Side-chain changes in a minibinder against a DUF4145 domain-containing protein

The target is a DUF4145 domain-containing protein from Pseudomonadota.

Target sequence: MADGTQGKLLSPLNDIEVVRVLLADLHDDLGGKVARFHQLSDLSGVLGSTGTMLPGGETAYAAWIEARASFVHGNYVATVMLCQGLAEHVLAAELVLGIQAEELPKKISFQETLRRCLARGVLSQNDVDDLRRLMDLRNPLSHFRNIDDLSNLSRRALGSALSAQTHLLLDATFAVSMAVRLLALPAFRLGD

Starting binder sequence: SISPKGLELREELVEKISKFLGANGLKFIPPNDGKYDPSEYTPQQNLAIFQGIVEKLLEYAKQHKWSQDKVDEIEEIESIVNDYEAEVS

Co-folded model of the target and the binder:
């Protein structure tokens, strides 16, 4: 009599069963994960042979590491949110780096950070425009939007021939390319 | 292949650079990966990294008007980089 199937559905997973679930999750879409790993490696080529020196300390560093891992594993909402957080921390930290750093408000908006970085020559206008686009991709993921809102993910899928998952992949791809481009800025990149 | 002296200098540089960057809210991001492991690079590649870090720090010191004490710390690191260069040339 096959009694184990019903009992196992009602029992907690043991360690071996948990390991099998975790390995199955890694194996799911493994070809896509490998492809995205290589895509990130190719994008990171713009960092040159010597890398980058990043302001924003351990928080910015963690955001970068987790954004990469999230993209590889297909966690695209996390990818977009982490890339925005990276940009916020790095650019605000650049504004205060130094003895006579600018006085910043206790809270500074991302838009104000962008304006100040543009004025200081850290960012070009094209950089600002693309970073605002990144923020516009993040905002509906962080703040609820009704289905009537054009930025709502379900609404975007209904208005196009693309699934919600495909929209998220495209958003995350843009987000990681912006994160790499941020790290490659002359202010942060080492050597040529 | 690197001499024992060169390996000692490499380890000293990694430690001093990491401490200086951490004290100033900075983080080094190596090429194509998140965590720097100097054993994964040739001595010439590590030299280029150390030289690049020093050059960027001196540029930051001028741009952000860092104190002479900080500039002196960067120049001490630069001196060790020069010693390391002599070992890998």
């Amino acid at each position: 009599m096959a009694d184990g199937t019903q009992g196992k559905l009602l029992s907690p997973l043991n360690d071996i069963e948990v390991v099998r679930v975790l390995l199955a999750d890694l194996h799911d879409d493994l070809g896509g994960k490998v492809a995205r790993f290589h895509q990130l490696s190719d994008l990171s080529g713009v960092l040159g042979s010597t890398g980058t020196m990043l302001p924003g300390g351990e928080t910015a560093y963690a955001a970068w590491i987790e954004a990469r891992a999230s993209f590889v594993h297909g966690n695209y909402v996390a990818t977009v949110m982490l890339c925005q957080g990276l940009a916020e921390h790095v650019l605000a930290a650049e504004l205060v780096l130094g003895i006579q750093a600018e006085e910043l408000p206790k809270k500074i908006s991302f838009q104000e950070t962008l304006r100040r970085c543009l004025a200081r020559g850290v960012l070009s206008q094209n950089d600002v425009d693309d970073l605002r686009r990144l923020m516009d991709l993040r905002n509906p993921l962080s703040h609820f939007r009704n289905i009537d809102d054009l930025s709502n993910l379900s609404r975007r899928a209904l208005g196009s021939a693309l699934s919600a998952q495909t929209h998220l992949l495209l958003d995350a791809t843009f987000a990681v390319s912006m994160a790499v481009r941020l790290l490659a800025l002359p202010a942060f990149r080492l050597g040529d | 292949s690197i001499s024992p002296k060169g390996l000692e200098l490499r380890e000293e540089l990694v430690e001093k650079i990491s401490k200086f960057l951490g004290a100033n809210g900075l983080k080094f991001i190596p090429p194509n990966d998140g965590k720097y492991d100097p054993s994964e690079y040739t001595p010439q590649q590590n030299l280029a990294i150390f030289q690049g870090i020093v050059e960027k720090l001196l540029e930051y010191a001028k741009q952000h008007k860092w104190s002479q004490d900080k500039v002196d710390e960067i120049e001490e690191i630069e001196s060790i980089v020069n010693d390391y260069e002599a070992e890998v040339s």

All structures and effects on binding described here are computed, not measured.

The first round makes the binder change D33->E, which is predicted to be harmless. In a binder loop, D33 forms a salt bridge with target R68. The longer glutamate keeps it, adds a hydrogen bond from its backbone to R68 and reaches target S44. These additions bring no clear advantage, so the starting design remains the baseline.

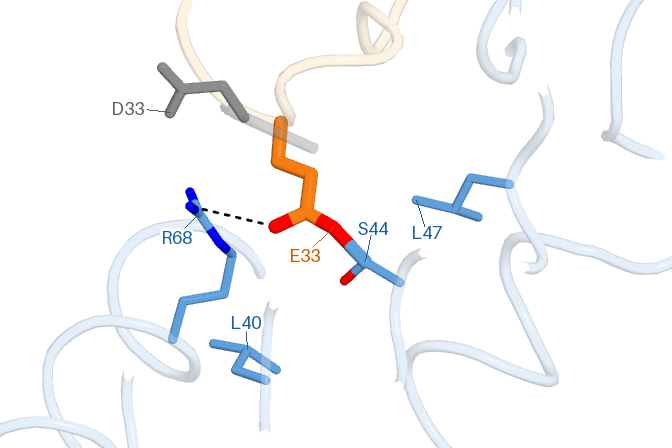
D33->E, with the old side chain in gray, the new one in orange and target L40, S44, L47 and R68 in blue. Throughout, dashed lines are the polar contacts of just the one model drawn; the description keeps to bonds found in a majority of the models.

With F28->R, in the binder's strand, the modelled interaction gets weaker. Phenylalanine lies against target G51 and L190. Arginine retains L190 and hydrogen bonds to the target backbone at T50, but binder P31 loses contacts and the D33 salt bridge disappears. A long, charged side chain may unsettle the adjoining loop, and F28 stays.

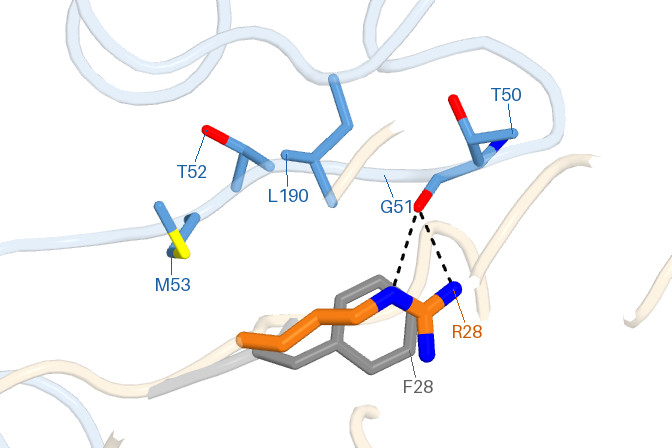
F28->R beside target T50, G51, T52, M53 and L190.

The loop change W66->Y is expected to make little difference. Tryptophan rests on target L97, whereas tyrosine meets target G98 and binder K65 settles against target I99. This looks like an even trade, and it is not kept.

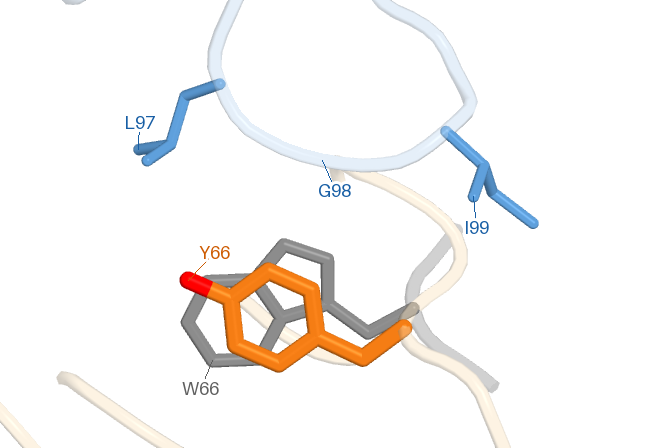
W66->Y with target L97, G98 and I99.

Made together, the loop changes D33->G and K65->Y are expected to help. Glycine gives up the salt bridge, but its backbone hydrogen bonds to target W64 and R68, and the backbone of binder N32 also engages R68. Its flexibility may let the loop fit more closely. Meanwhile, K65 only grazes target I99, while tyrosine lies against target Q100. Neither change can be credited alone, and both enter the baseline.

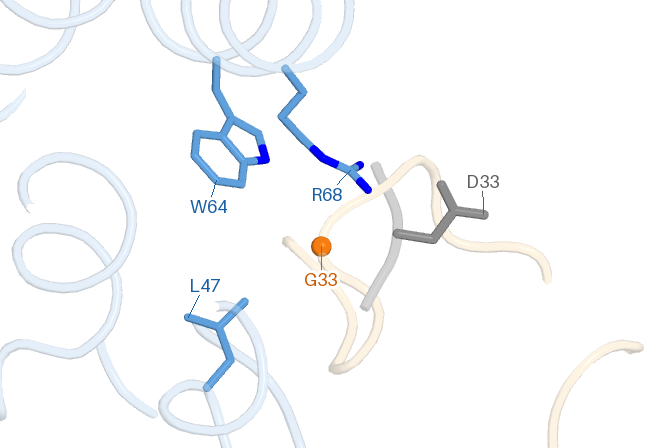
D33->G with target L47, W64 and R68.

Next, Y65->Q leaves the modelled interaction about as strong as before. The contact with target Q100 gives way to a faint touch on I99, which suggests that the tyrosine ring is dispensable. The baseline retains Y65.

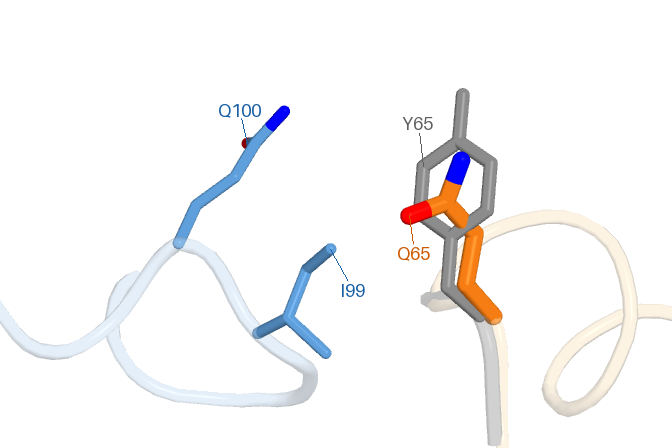
Y65->Q near target I99 and Q100.

In the binder's second helix, H64->N is predicted to be harmless. Histidine touches target L97 and hydrogen bonds to its backbone, while its own backbone pairs with target I99. Asparagine loses these bonds but sits against L97 and G98, which apparently suffices. The change is set aside.

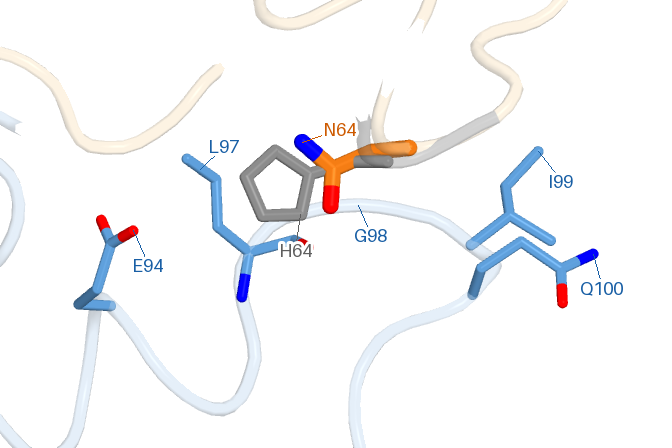
H64->N among target E94, L97, G98, I99 and Q100.

Combining L26->F in the strand with N32->H in the following loop is expected neither to help nor to hurt. Phenylalanine keeps leucine's nonpolar contacts with target M53 and P55 and extends to L97. The backbone at binder position 32 switches its hydrogen bond from target R68 to S44. Neither change is carried forward.

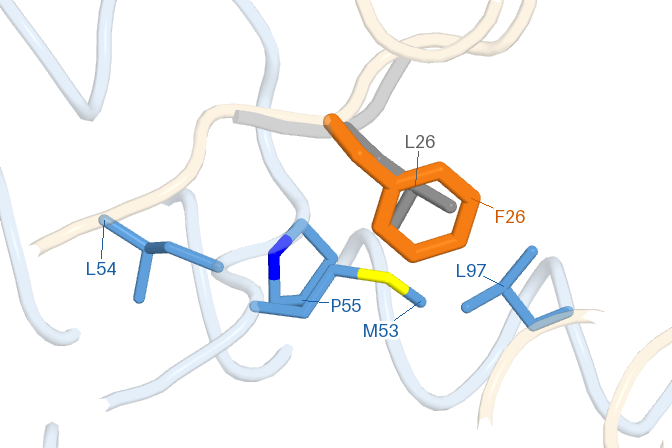
L26->F against target M53, L54, P55 and L97.

The F28->H variant is expected to bind about as well as the baseline. Histidine exchanges phenylalanine's packing against target T50, G51 and L190 for a hydrogen bond to the T50 backbone. Arginine makes that bond too and fares worse, so the site may prefer a compact, largely uncharged ring. F28 is retained.

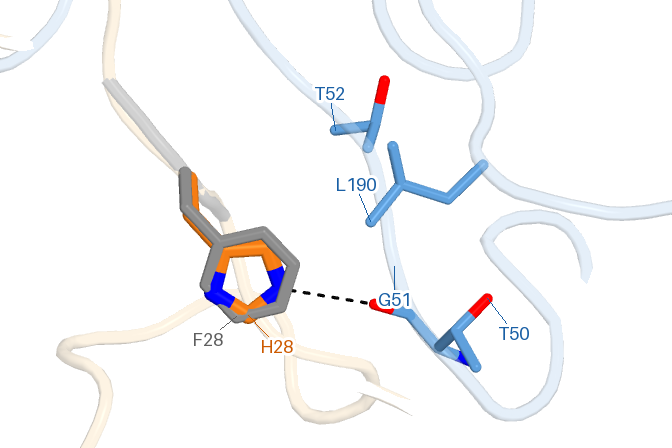
F28->H with target T50, G51, T52 and L190.

Y60->F, in the second helix, is predicted to be helpful. Both rings nestle against target M53 and L97, but removing the hydroxyl removes a hydrogen bond to the target backbone at A187. One reading is that this bond does not repay the cost of taking a polar group out of water and into nonpolar surroundings. F60 joins the baseline.

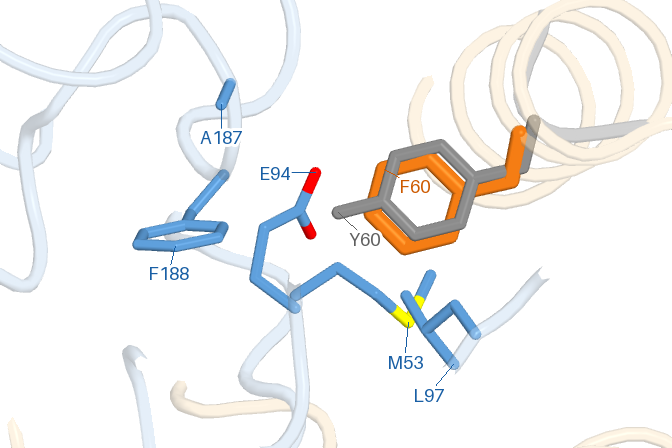
Y60->F among target M53, E94, L97, A187 and F188.

Pairing G6->A with H64->F has little effect on the modelled interaction. Position 6, in the binder's first helix, makes no lasting target contact with either residue. At position 64, phenylalanine keeps histidine's contact with target L97 and adds G98, much as asparagine does. The site seems tolerant of quite different chemistry, and the baseline stands.

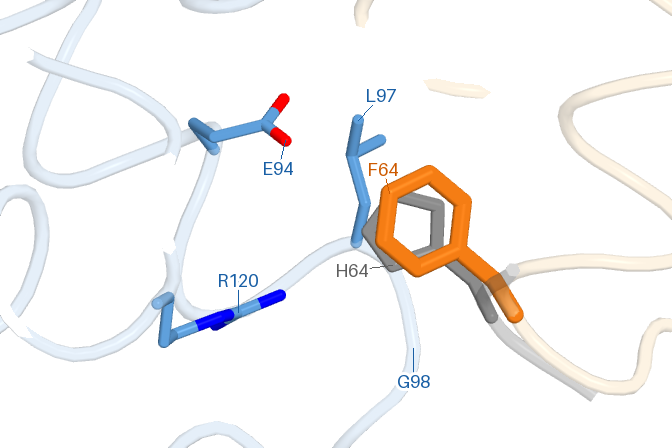
H64->F near target E94, L97, G98 and R120.

With L21->T in the first helix, the design is expected to be a stronger binder. Both leucine and the smaller threonine touch target M53, but the surrounding contacts rearrange. Binder F28 now reaches M53, binder K56 and L57 leave it, and K56 meets target F188. Less bulk may allow a better fit around the methionine, though the contacts do not establish this. T21 is carried forward.

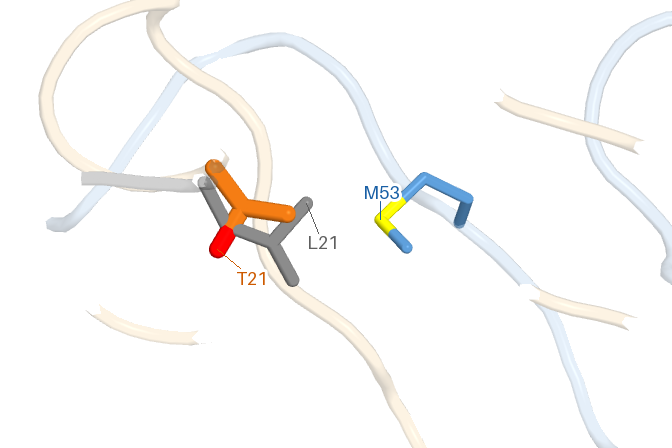
L21->T beside target M53.

Tried alone on this baseline, L26->F is predicted to be harmless. Leucine already contacts target M53, P55 and L97, so the ring finds no new partner, and binder F60 loses its contact with L97. The extra size seems to offer nothing, and L26 stays.

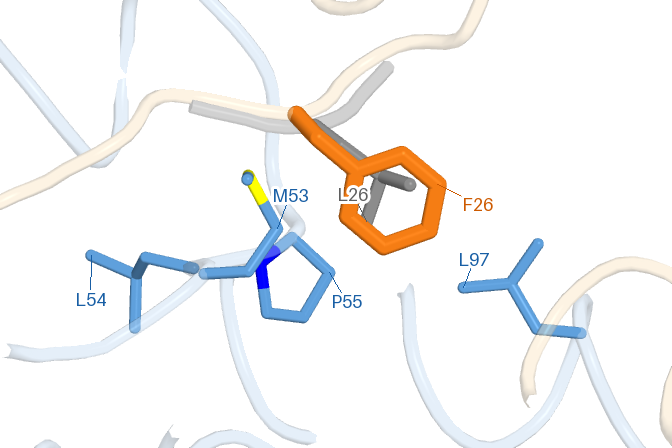
L26->F with target M53, L54, P55 and L97.

When I49->N in the second helix accompanies K70->Y in the third, the modelled interaction gets much weaker. Isoleucine sits against target T50, whereas asparagine only skims S49, T50 and L190. Lysine lies along target I99, whereas tyrosine finds no stable partner. Lost packing at two separate sites is a plausible cause, but the shares cannot be separated. Both changes are dropped.

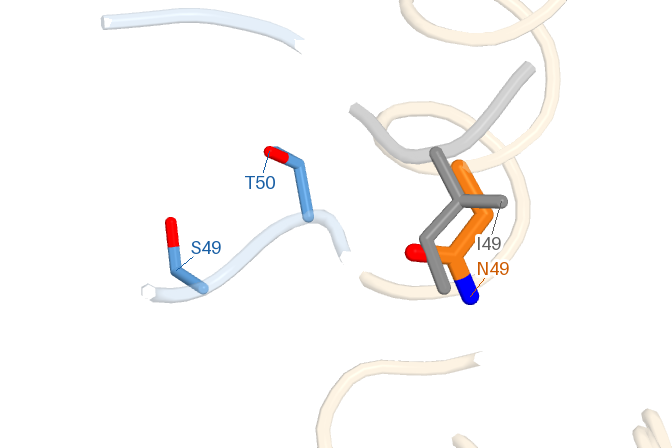
I49->N near target S49 and T50.

A48->E and G52->A, both in the second helix, are together predicted to be neutral. Position 48 hardly reaches target T50 with either side chain. The new methyl group at position 52 meets target T50 and L190, but binder F28 loses T50 and G51, and binder I53 loses L190. The alanine appears to displace existing packing, and the pair is not adopted.

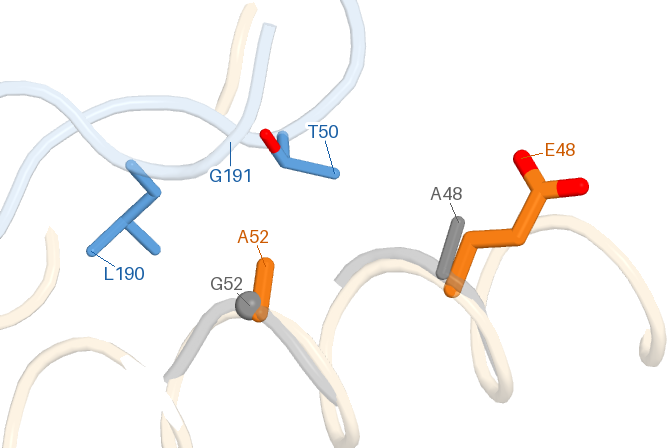
G52->A and A48->E with target T50, L190 and G191.

The combination of F28->W and P31->A is expected to hurt. Tryptophan keeps target M53 and L190 and bonds to the T50 backbone, but no longer lies against T50 and G51. In the binder loop, proline covers target S49, T50 and G51, while alanine reaches only S49. Poorer coverage of this target loop may explain the result, although either change could be responsible. F28 and P31 remain.

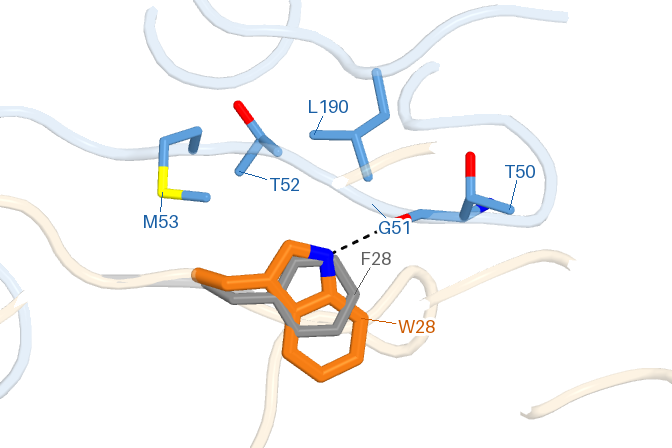
F28->W beside target T50, G51, T52, M53 and L190.

P30->A leaves predicted binding about the same. Both residues merely brush target L47 and G51 from the binder loop, so this proline ring seems to contribute little. The baseline is unchanged.

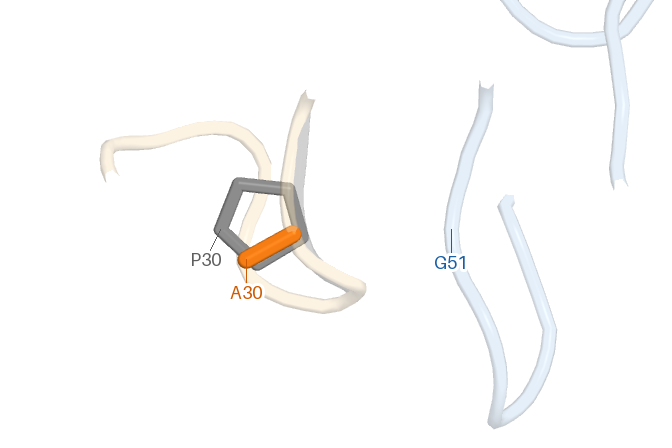
P30->A near target G51.

L26->V is predicted to be harmless. The shorter valine loses target P55 but keeps M53 and L97, while binder K56 and L57 regain contact with M53. Nonpolar side chains of several sizes appear to serve here, and leucine is kept.

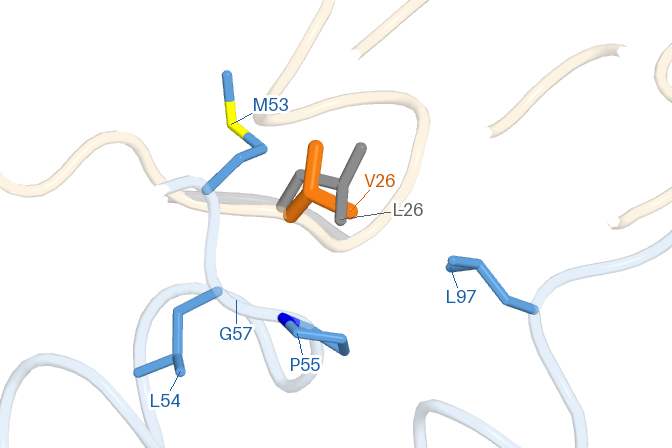
L26->V with target M53, L54, P55, G57 and L97.

The best design overall carries L21->T, D33->G, Y60->F and K65->Y, and is expected to be a much stronger binder than the starting design.

Final binder sequence: SISPKGLELREELVEKISKFTGANGLKFIPPNGGKYDPSEYTPQQNLAIFQGIVEKLLEFAKQHYWSQDKVDEIEEIESIVNDYEAEVS

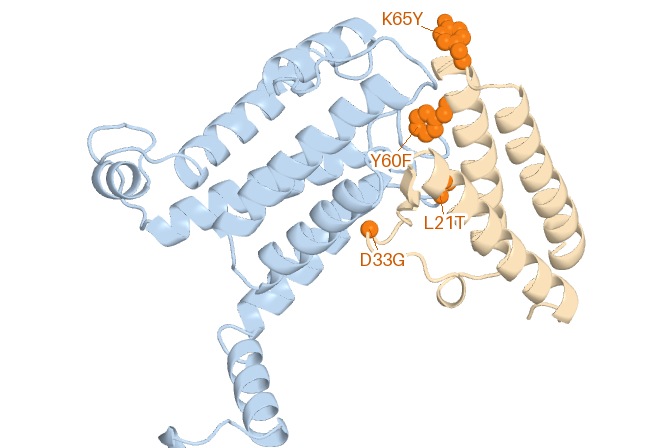
The final complex, with the target in pale blue, the binder in pale orange and the side chains that differ from the start as orange spheres.

The predictions favor a binder that lays a short strand along the target's own. Binder G25, K27 and I29 make backbone hydrogen bonds to the target between T52 and G57, with K27 also pairing with target E58 and I29 resting against target Y61 and W64. These binder positions are never varied, so their importance is inferred from the structure alone, as is that of K56, which bonds to the target backbone at P186, A187 and R189.

Around target M53 and L97, the favored side chains are phenylalanine rather than tyrosine at binder position 60, threonine rather than leucine at 21, and a nonpolar residue at 26. Over the target loop at T50, the predictions favor a compact ring at 28, with P31 and I49 alongside. Glycine at 33, tested only together with Y65, offers its backbone to target W64 and R68. Binder positions 30, 64, 65 and 66 accept the alternatives tried. The changes to avoid are arginine at 28, F28->W combined with P31->A and, above all, I49->N combined with K70->Y.